Scientist: The starting design is a 74-residue minibinder against a phosphoribosyltransferase domain-containing protein from Candidatus Paceibacterota.

The target sequence is MLPKKFTLSDDSSMTVWSMLEFDERVRTLIHRLKYQGMYETAPLLADLLYFASYIPPVDMIVPIPLHRSRKKARGYNQSELIAMRLAHHLQIPVIPAVLRVVASAQQAKTSSRDERLHNLAGHFVLAPEYQASLQGKHILLLDDVLTTGATLTACAEVLQRAAPKEISGLTVAH

The starting binder is MARKLSREELRKKAGGSADDVSEFFRNEREEYREVFRASGGRYTDGFREFYEISRSNAIELFLFYLEELAERRR

Computed backbone of the complex, before any changes:
Amino acid sequence: MLPKKFTLSDDSSMTVWSMLEFDERVRTLIHRLKYQGMYETAPLLADLLYFASYIPPVDMIVPIPLHRSRKKARGYNQSELIAMRLAHHLQIPVIPAVLRVVASAQQAKTSSRDERLHNLAGHFVLAPEYQASLQGKHILLLDDVLTTGATLTACAEVLQRAAPKEISGLTVAH
Amino acid sequence: MARKLSREELRKKAGGSADDVSEFFRNEREEYREVFRASGGRYTDGFREFYEISRSNAIELFLFYLEELAERRR
Repeated sequence: MLPKKFTLSDDSSMTVWSMLEFDERVRTLIHRLKYQGMYETAPLLADLLYFASYIPPVDMIVPIPLHRSRKKARGYNQSELIAMRLAHHLQIPVIPAVLRVVASAQQAKTSSRDERLHNLAGHFVLAPEYQASLQGKHILLLDDVLTTGATLTACAEVLQRAAPKEISGLTVAH
Repeated sequence: MARKLSREELRKKAGGSADDVSEFFRNEREEYREVFRASGGRYTDGFREFYEISRSNAIELFLFYLEELAERRR
């Protein structure tokens, strides 16, 4: 299991571990999970992640907000369901610190320039009630699929504003 | 040392409930923790091979379970 590293804007790196390597069988499975309402499989997938993945010592899990197309189809956040069960195994909290912004990045033009630049991923903001609890912590970002790392990187950039100690990622597949 | 499960063994285990499959994952985790401890907490080649086989068994069982679940929902 070889992790991938992504450079963040402050020149720190985020290491991301994935349970599955992408191949034809895994691609078909991921498609079925996304389109067949596999809500009831989230605890099972969390158990598999707990067994079959390297998980560094972390203080909390932050789930990635569901991609808009998935939320439209299901009405629930699969990464959050997985995170809850995994966090139970690890005896750490789930902190929903990253919110999906419904408004486009263009609505952010009433915001400061710095806020607009941080919204270049377009859709994520820090939940302000959690900012203090993130300071100095090692955060595990959890998502179901790693492709380019754009979603994970965008969320990590948002979390950096709370001055965490370290950010790592965990995905089901890459 | 872990042994790769056959397709028949995997299919039989996948025919159980989600809780049965989760129990398999839990038992595999407990076993590889024991093997790791027995290796002195070292990431030896032997432990690495055991881990990869056990990991493969768990992933294959999960895939079979999802295939069974998809068939039931047709």

How does it sit?

Colleague: Its second and third helices lie against a mostly helical patch. Binder Phe25, Phe62, Leu63 and Leu66 cover a hydrophobic stretch that includes target Leu29, Leu44 and Leu48. Around them, binder Arg29 and Arg55 hydrogen-bond to the target's backbone, and Glu60 pairs with target Arg25. All structures and binding outcomes here are computed estimates, and none has been measured.

Scientist: Binder Leu69, on the third helix, rests against target Met38. Should I expect Leu69Trp to boost binding?

Colleague: No, expect essentially no change. The indole reaches target Gln36, Gly37 and Thr41 and hydrogen-bonds to Glu40, but gives up Met38, perhaps an even trade. The starting design remains the current lead.

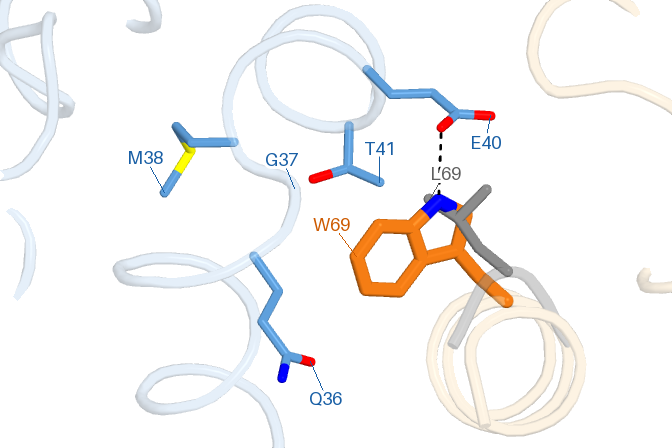
Leu69Trp near target Gln36, Gly37, Met38, Glu40 and Thr41, with the old side chain gray, the new one orange and target residues blue. These views use one predicted model apiece and draw its polar contacts as dashes; the description keeps to bonds found in a majority of the models.

Scientist: On the binder's second helix, Glu28 leans on target Phe51, while Tyr32 has no stable partner. Do Glu28Asp and Tyr32Gly weaken or strengthen binding?

Colleague: They are predicted to weaken it and are dropped. Neither new residue holds on to the target. Aspartate may be too short to reach Phe51, and glycine may loosen the helix.

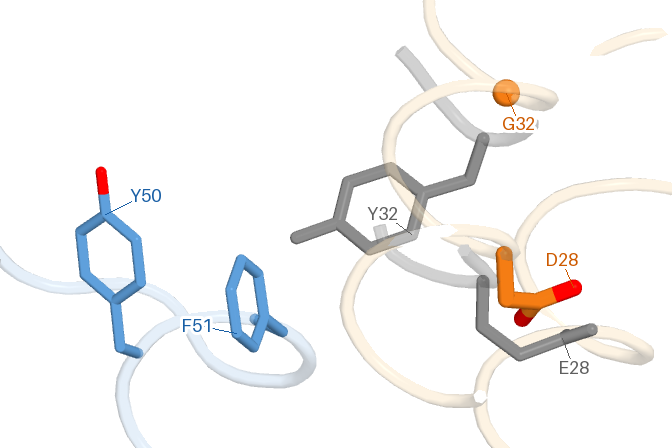
Glu28Asp and Tyr32Gly beside target Tyr50 and Phe51.

Scientist: The binder's last residue, Arg74, makes no lasting contact. Is binding worse or better with Arg74Gln?

Colleague: Better, by the prediction, so this becomes the current lead. Gln74 only grazes target Arg32, and binder Leu69 shifts from target Met38 to Leu33. Removing a positive charge near that arginine may ease repulsion.

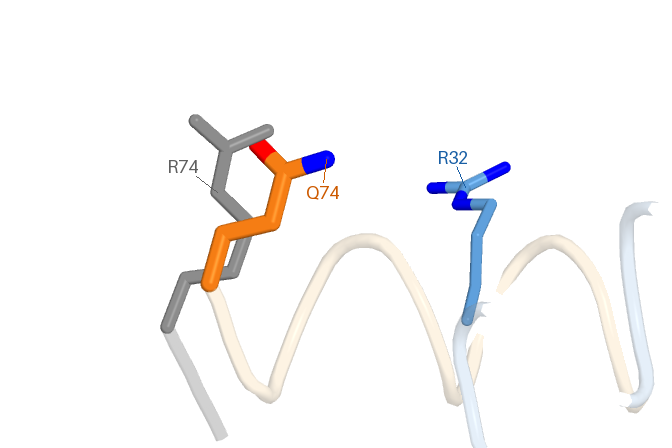
Arg74Gln beside target Arg32.

Scientist: On the binder's third helix, Tyr51 brushes target Phe51, Arg55 bonds to the backbone of target Met19 and Ala52, and Glu67 pairs with target Arg25. Should I expect a boost from Tyr51Asn, Arg55Lys and Glu67Val?

Colleague: No, expect a steep decline, so the lead stands. Asn51 and Val67 lose touch with the target, and Lys55 rests on Ala52 without the hydrogen bonds. Losing those bonds and the salt bridge plausibly hurts, though the blame can't be divided.

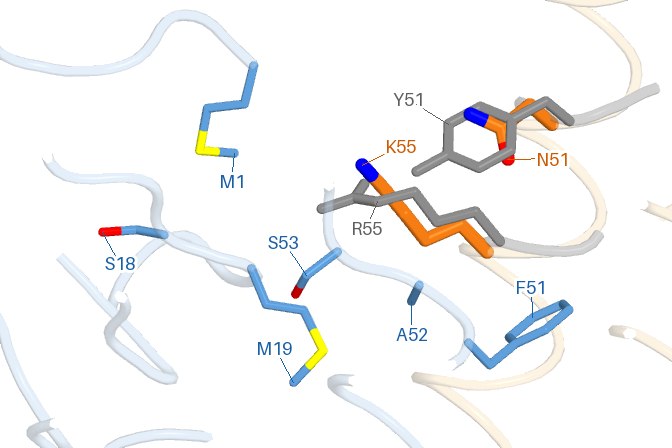
Arg55Lys and Tyr51Asn near target Met19, Phe51, Ala52 and Ser53.

Scientist: Lys13, on the binder's first helix, has no regular contact with the target. Does Lys13Ala weaken or strengthen binding?

Colleague: It weakens predicted binding and isn't kept. Ala13 is equally uninvolved, and although binder Leu69 regains target Met38, the contacts don't explain the decline.

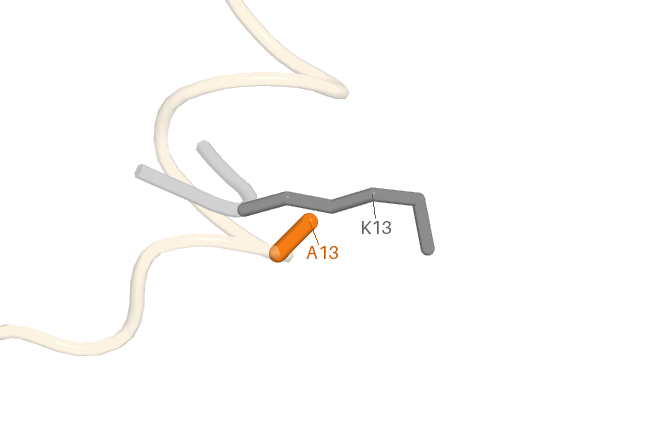
Lys13Ala, with no target residue close enough to draw.

Scientist: Binder Ser22 hydrogen-bonds to target Asp47, and binder Arg29 bonds to target Tyr50 while lying against Phe51. Is binding worse or better with Ser22Thr and Arg29Ala?

Colleague: Much worse in the model, so neither is kept. Thr22 merely skims Asp47 and its surroundings. Ala29 still touches Phe51, but a methyl group cannot hydrogen-bond to Tyr50. Lost polar anchoring is the likely cost.

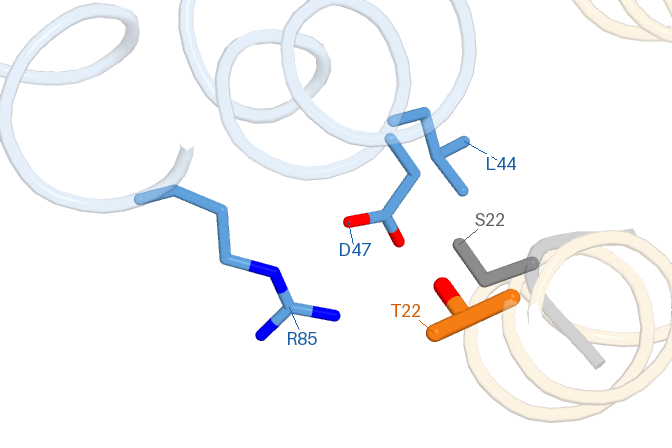
Ser22Thr near target Leu44, Asp47 and Arg85.

Scientist: Binder Glu28 sits against target Phe51, and binder Ala70 against target Arg32 and Leu33. Should I expect Glu28Pro with Ala70Glu to help?

Colleague: No, expect a large drop, and the lead is unchanged. Pro28 keeps Phe51 and Glu70 forms a salt bridge with Arg32, but binder Leu66 and Leu69 lose some packing. Proline probably strains the second helix, and glutamate may suit the neighborhood of Leu33 poorly.

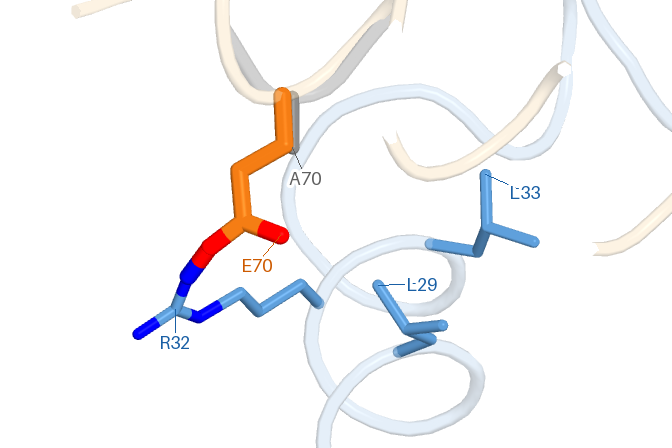
Ala70Glu near target Leu29, Arg32 and Leu33.

Scientist: In the current lead, binder Tyr32 just brushes target Phe51 and Ala58 rests on it. Do Tyr32Arg and Ala58Asp weaken or strengthen binding?

Colleague: They strengthen it in the prediction, and both go forward. Binder Arg32 hydrogen-bonds to the backbone of target Phe51, while Asp58 settles against target Ala52. Arginine's long reach to a backbone oxygen may be the benefit, but neither replacement is tested alone.

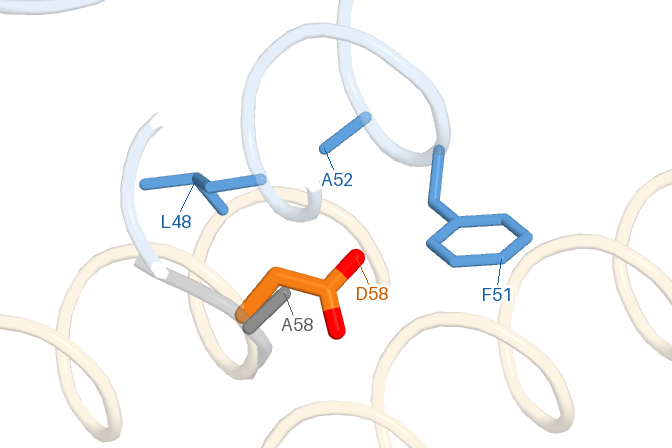
Ala58Asp near target Leu48, Phe51 and Ala52.

Scientist: Binder Ser22 bonds to target Asp47, and Leu69 now only skims target Glu40 and Thr41. Is binding worse or better with Ser22Thr and Leu69Trp together?

Colleague: The prediction is better, making this the current lead. Thr22 preserves the hydroxyl's bond, and Trp69 spreads over target Leu33, Gly37, Glu40 and Thr41. The broad ring may fill space that leucine leaves open. Since tryptophan alone makes no difference in the starting design, the gain may depend on Thr22 or the intervening replacements.

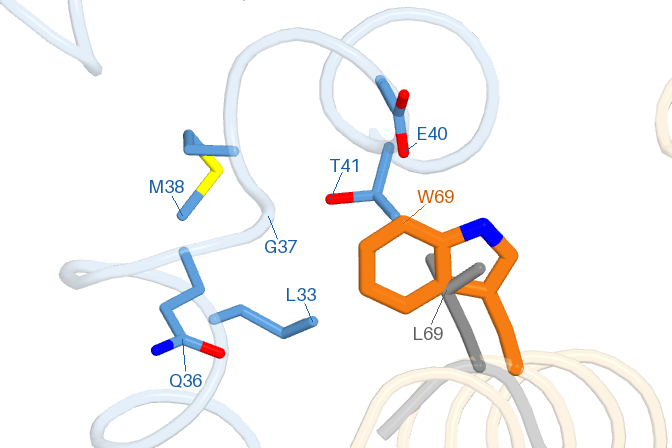
Leu69Trp near target Leu33, Gly37, Glu40 and Thr41.

Scientist: Binder Ala70 now hardly reaches target Arg32. Should I expect Ala70Leu to boost binding?

Colleague: No, expect a sharp decline, so alanine stays. Leu70 nestles against target Arg32 and Leu33, and binder Glu71 pairs with that arginine. At the other end, however, binder Val21 and Phe25 come off target Leu44. In this design, the extra bulk may tilt the binder.

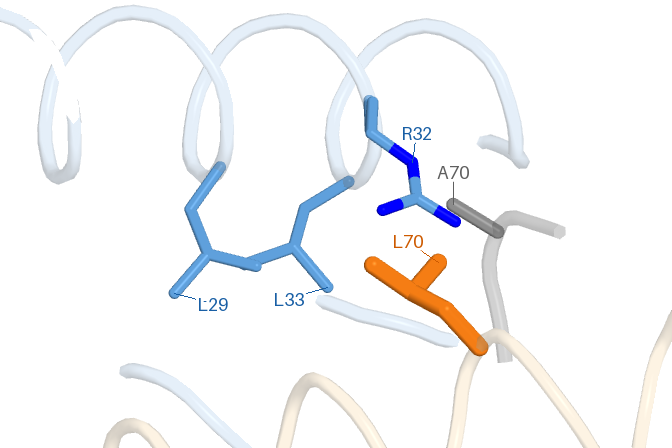
Ala70Leu near target Leu29, Arg32 and Leu33.

Scientist: Binder Arg29 bonds to the backbone of target Tyr50, and binder Glu60 pairs with target Arg25. Do Arg29Tyr and Glu60Trp weaken or strengthen binding?

Colleague: They greatly weaken predicted binding and are discarded. The model finds no reliable placement, so new contacts can't be read. Presumably the bulky rings are poor substitutes for the charged anchors.

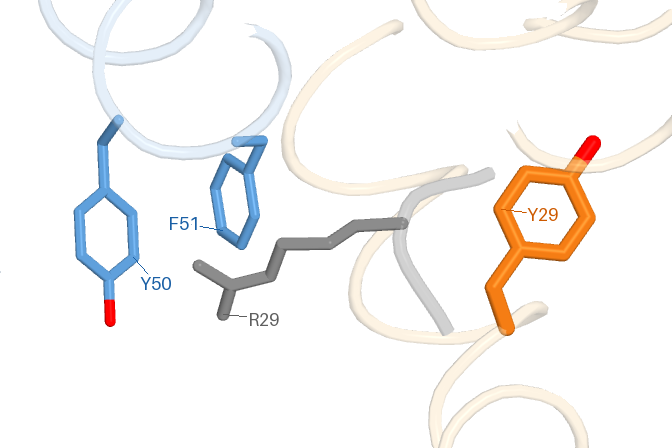
Arg29Tyr, laid onto the earlier design's pose, beside target Tyr50 and Phe51.

Scientist: Binder Arg26 lies on target Phe51, and Arg55 bonds to the backbone of target Met19. Is binding worse or better with Arg26Gln and Arg55Gln?

Colleague: Far worse, as modelled, and the lead holds. The binder's position is again uncertain. Glutamine is shorter and uncharged, so it may fail to sustain either contact.

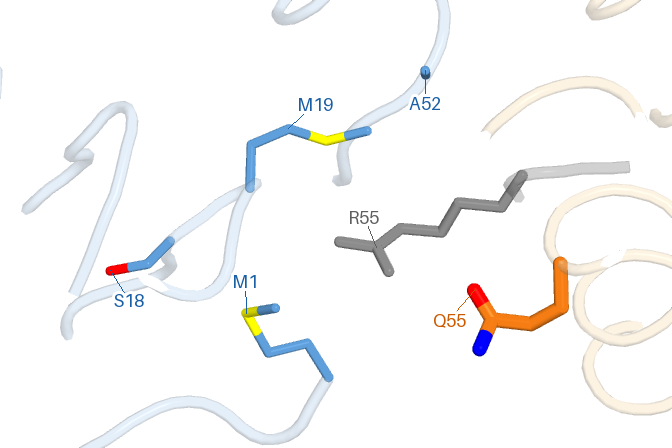
Arg55Gln, laid onto the earlier design's pose, near target Met1, Ser18, Met19 and Ala52.

Scientist: Binder Glu60 pairs with target Arg25, Tyr65 covers target Leu44, and Ala70 grazes target Arg32. Should I expect a boost from Glu60Gln, Tyr65Phe and Ala70Ser?

Colleague: No, expect a major decline, with no trustworthy bound arrangement, so none is kept. The replacements look mild, but glutamine cannot form the salt bridge. That is one suspect, and the other two may contribute.

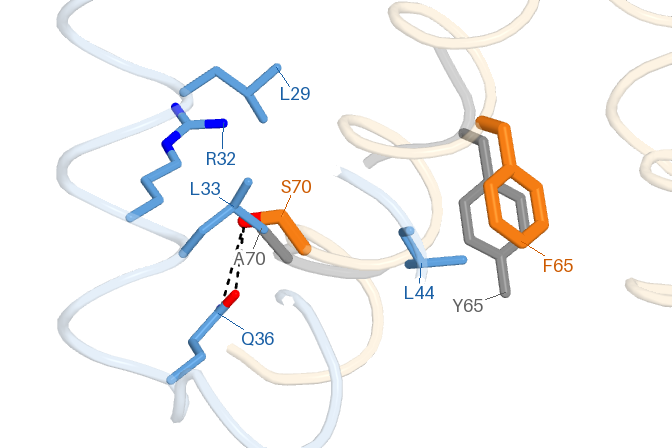
Ala70Ser and Tyr65Phe near target Leu29, Arg32, Leu33 and Leu44.

Scientist: Binder Lys13 still has no partner on the target. Does Lys13Ala weaken or strengthen binding in this lead?

Colleague: Neither; predicted binding is about steady, and lysine stays. Alanine makes no contact either, so the earlier decline doesn't look like a general need for lysine.

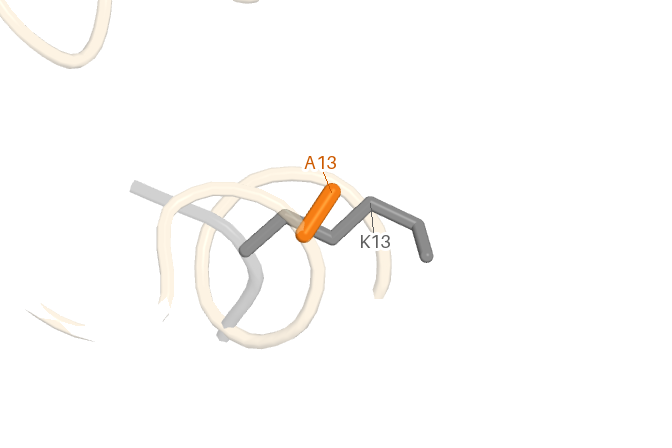
Lys13Ala, with no target residue near enough to show.

Scientist: Binder Glu31 and Phe50 have no steady hold on the target, and Ala70 grazes target Arg32. Is binding worse or better with Glu31Arg, Phe50His and Ala70Leu?

Colleague: Better in the prediction, and all three enter the current lead. Arg31 and His50 stay off the target, while Leu70 again meets target Arg32 and Leu33. Binder Glu71 pairs with that arginine and Leu66 gains target Leu44, though Arg73 loses its bridge to target Glu40. This time the second helix keeps its packing. Because leucine alone fares so poorly, its companions may help the binder accommodate it, though the contacts don't show how.

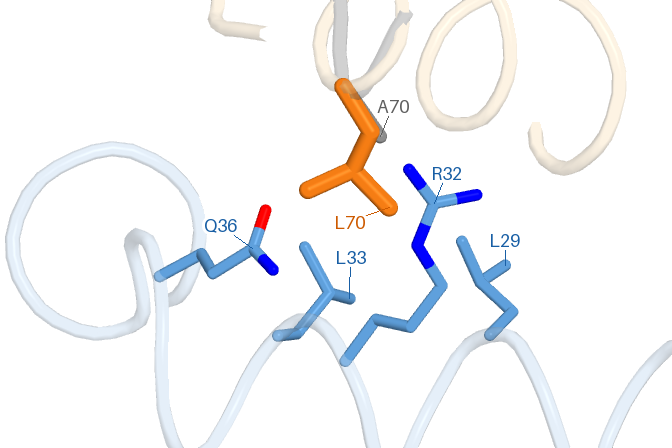
Ala70Leu near target Leu29, Arg32, Leu33 and Gln36.

Scientist: Binder Arg32 bonds to the backbone of target Phe51, and Gln74 lightly touches the target's own Arg32. Should I expect Arg32Tyr and Gln74Asn to help?

Colleague: No, expect a large loss, so both are rejected. Tyr32 only brushes Phe51, and Asn74 skims target Arg32 and Gln36. Binder Leu66 and Glu67 also lose packing. The missing backbone bond is a plausible cause, consistent with the earlier gain when arginine arrives.

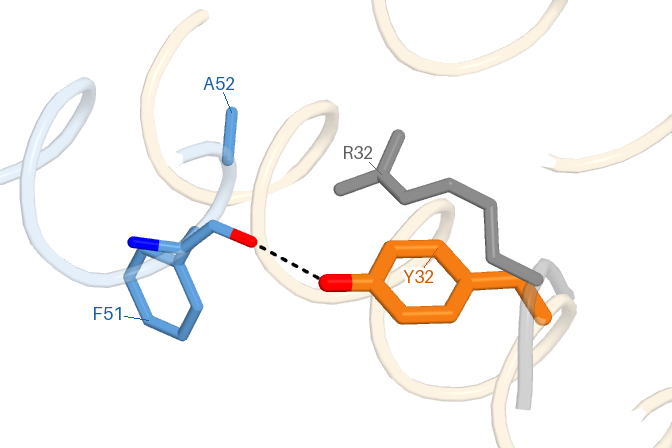
Arg32Tyr beside target Phe51 and Ala52.

Scientist: Binder Glu60 pairs with target Arg25, and Trp69 covers target Gly37, Glu40 and Thr41. Do Glu60Tyr and Trp69Val weaken or strengthen binding?

Colleague: They are expected to weaken it, and the lead stays. Tyr60 makes only glancing contact with Arg25, and Val69 retains just Thr41. Gains elsewhere apparently don't offset the lost charge pairing and coverage.

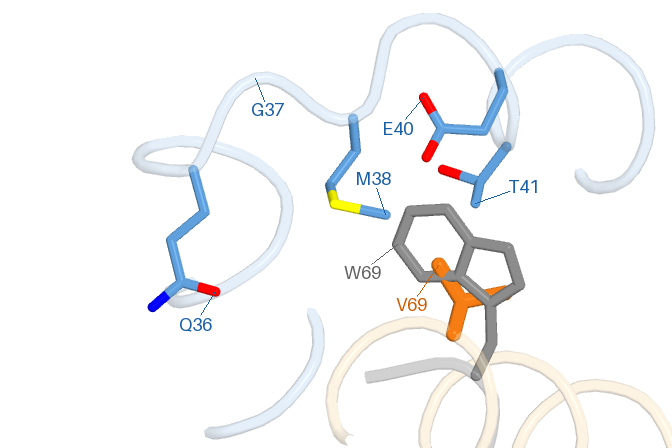
Trp69Val near target Gly37, Glu40 and Thr41.

Scientist: Which design comes out best overall?

Colleague: The one carrying Ser22Thr, Glu31Arg, Tyr32Arg, Phe50His, Ala58Asp, Leu69Trp, Ala70Leu and Arg74Gln. It is predicted to bind far better than the start, with a confidently modelled interface.

Its sequence is MARKLSREELRKKAGGSADDVTEFFRNERERRREVFRASGGRYTDGFREHYEISRSNDIELFLFYLEEWLERRQ

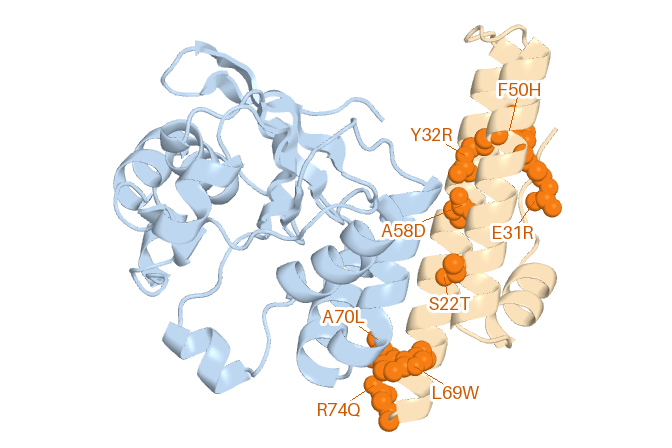
The final complex, with the target pale blue, the binder pale orange and side chains that differ from the start as orange spheres.

Scientist: What does this target want from a binder?

Colleague: The predictions favor a hydrophobic center with polar anchors around it. Binder Phe25, Ile59, Phe62, Leu63 and Leu66 cover target Leu20, Val26, Leu29, Leu44, Leu45 and Leu48, although none of those binder positions is varied. Arginines at binder positions 29, 32 and 55 reach the backbone of target Tyr50, Phe51 and Met19, and a small hydroxyl side chain at 22 meets target Asp47. Glutamates at 60, 67 and 71 complement target Arg25 and Arg32, and nearby position 74 does better with glutamine than arginine. Tryptophan at 69 and leucine at 70 extend the packing, but appear in improved designs only alongside other replacements.

The predictions argue against removing the arginine anchors or the charge at 60, and against glycine or proline in the second helix, though that evidence comes from combined replacements. They also caution against added bulk that gains a local contact while loosening the other end of the interface.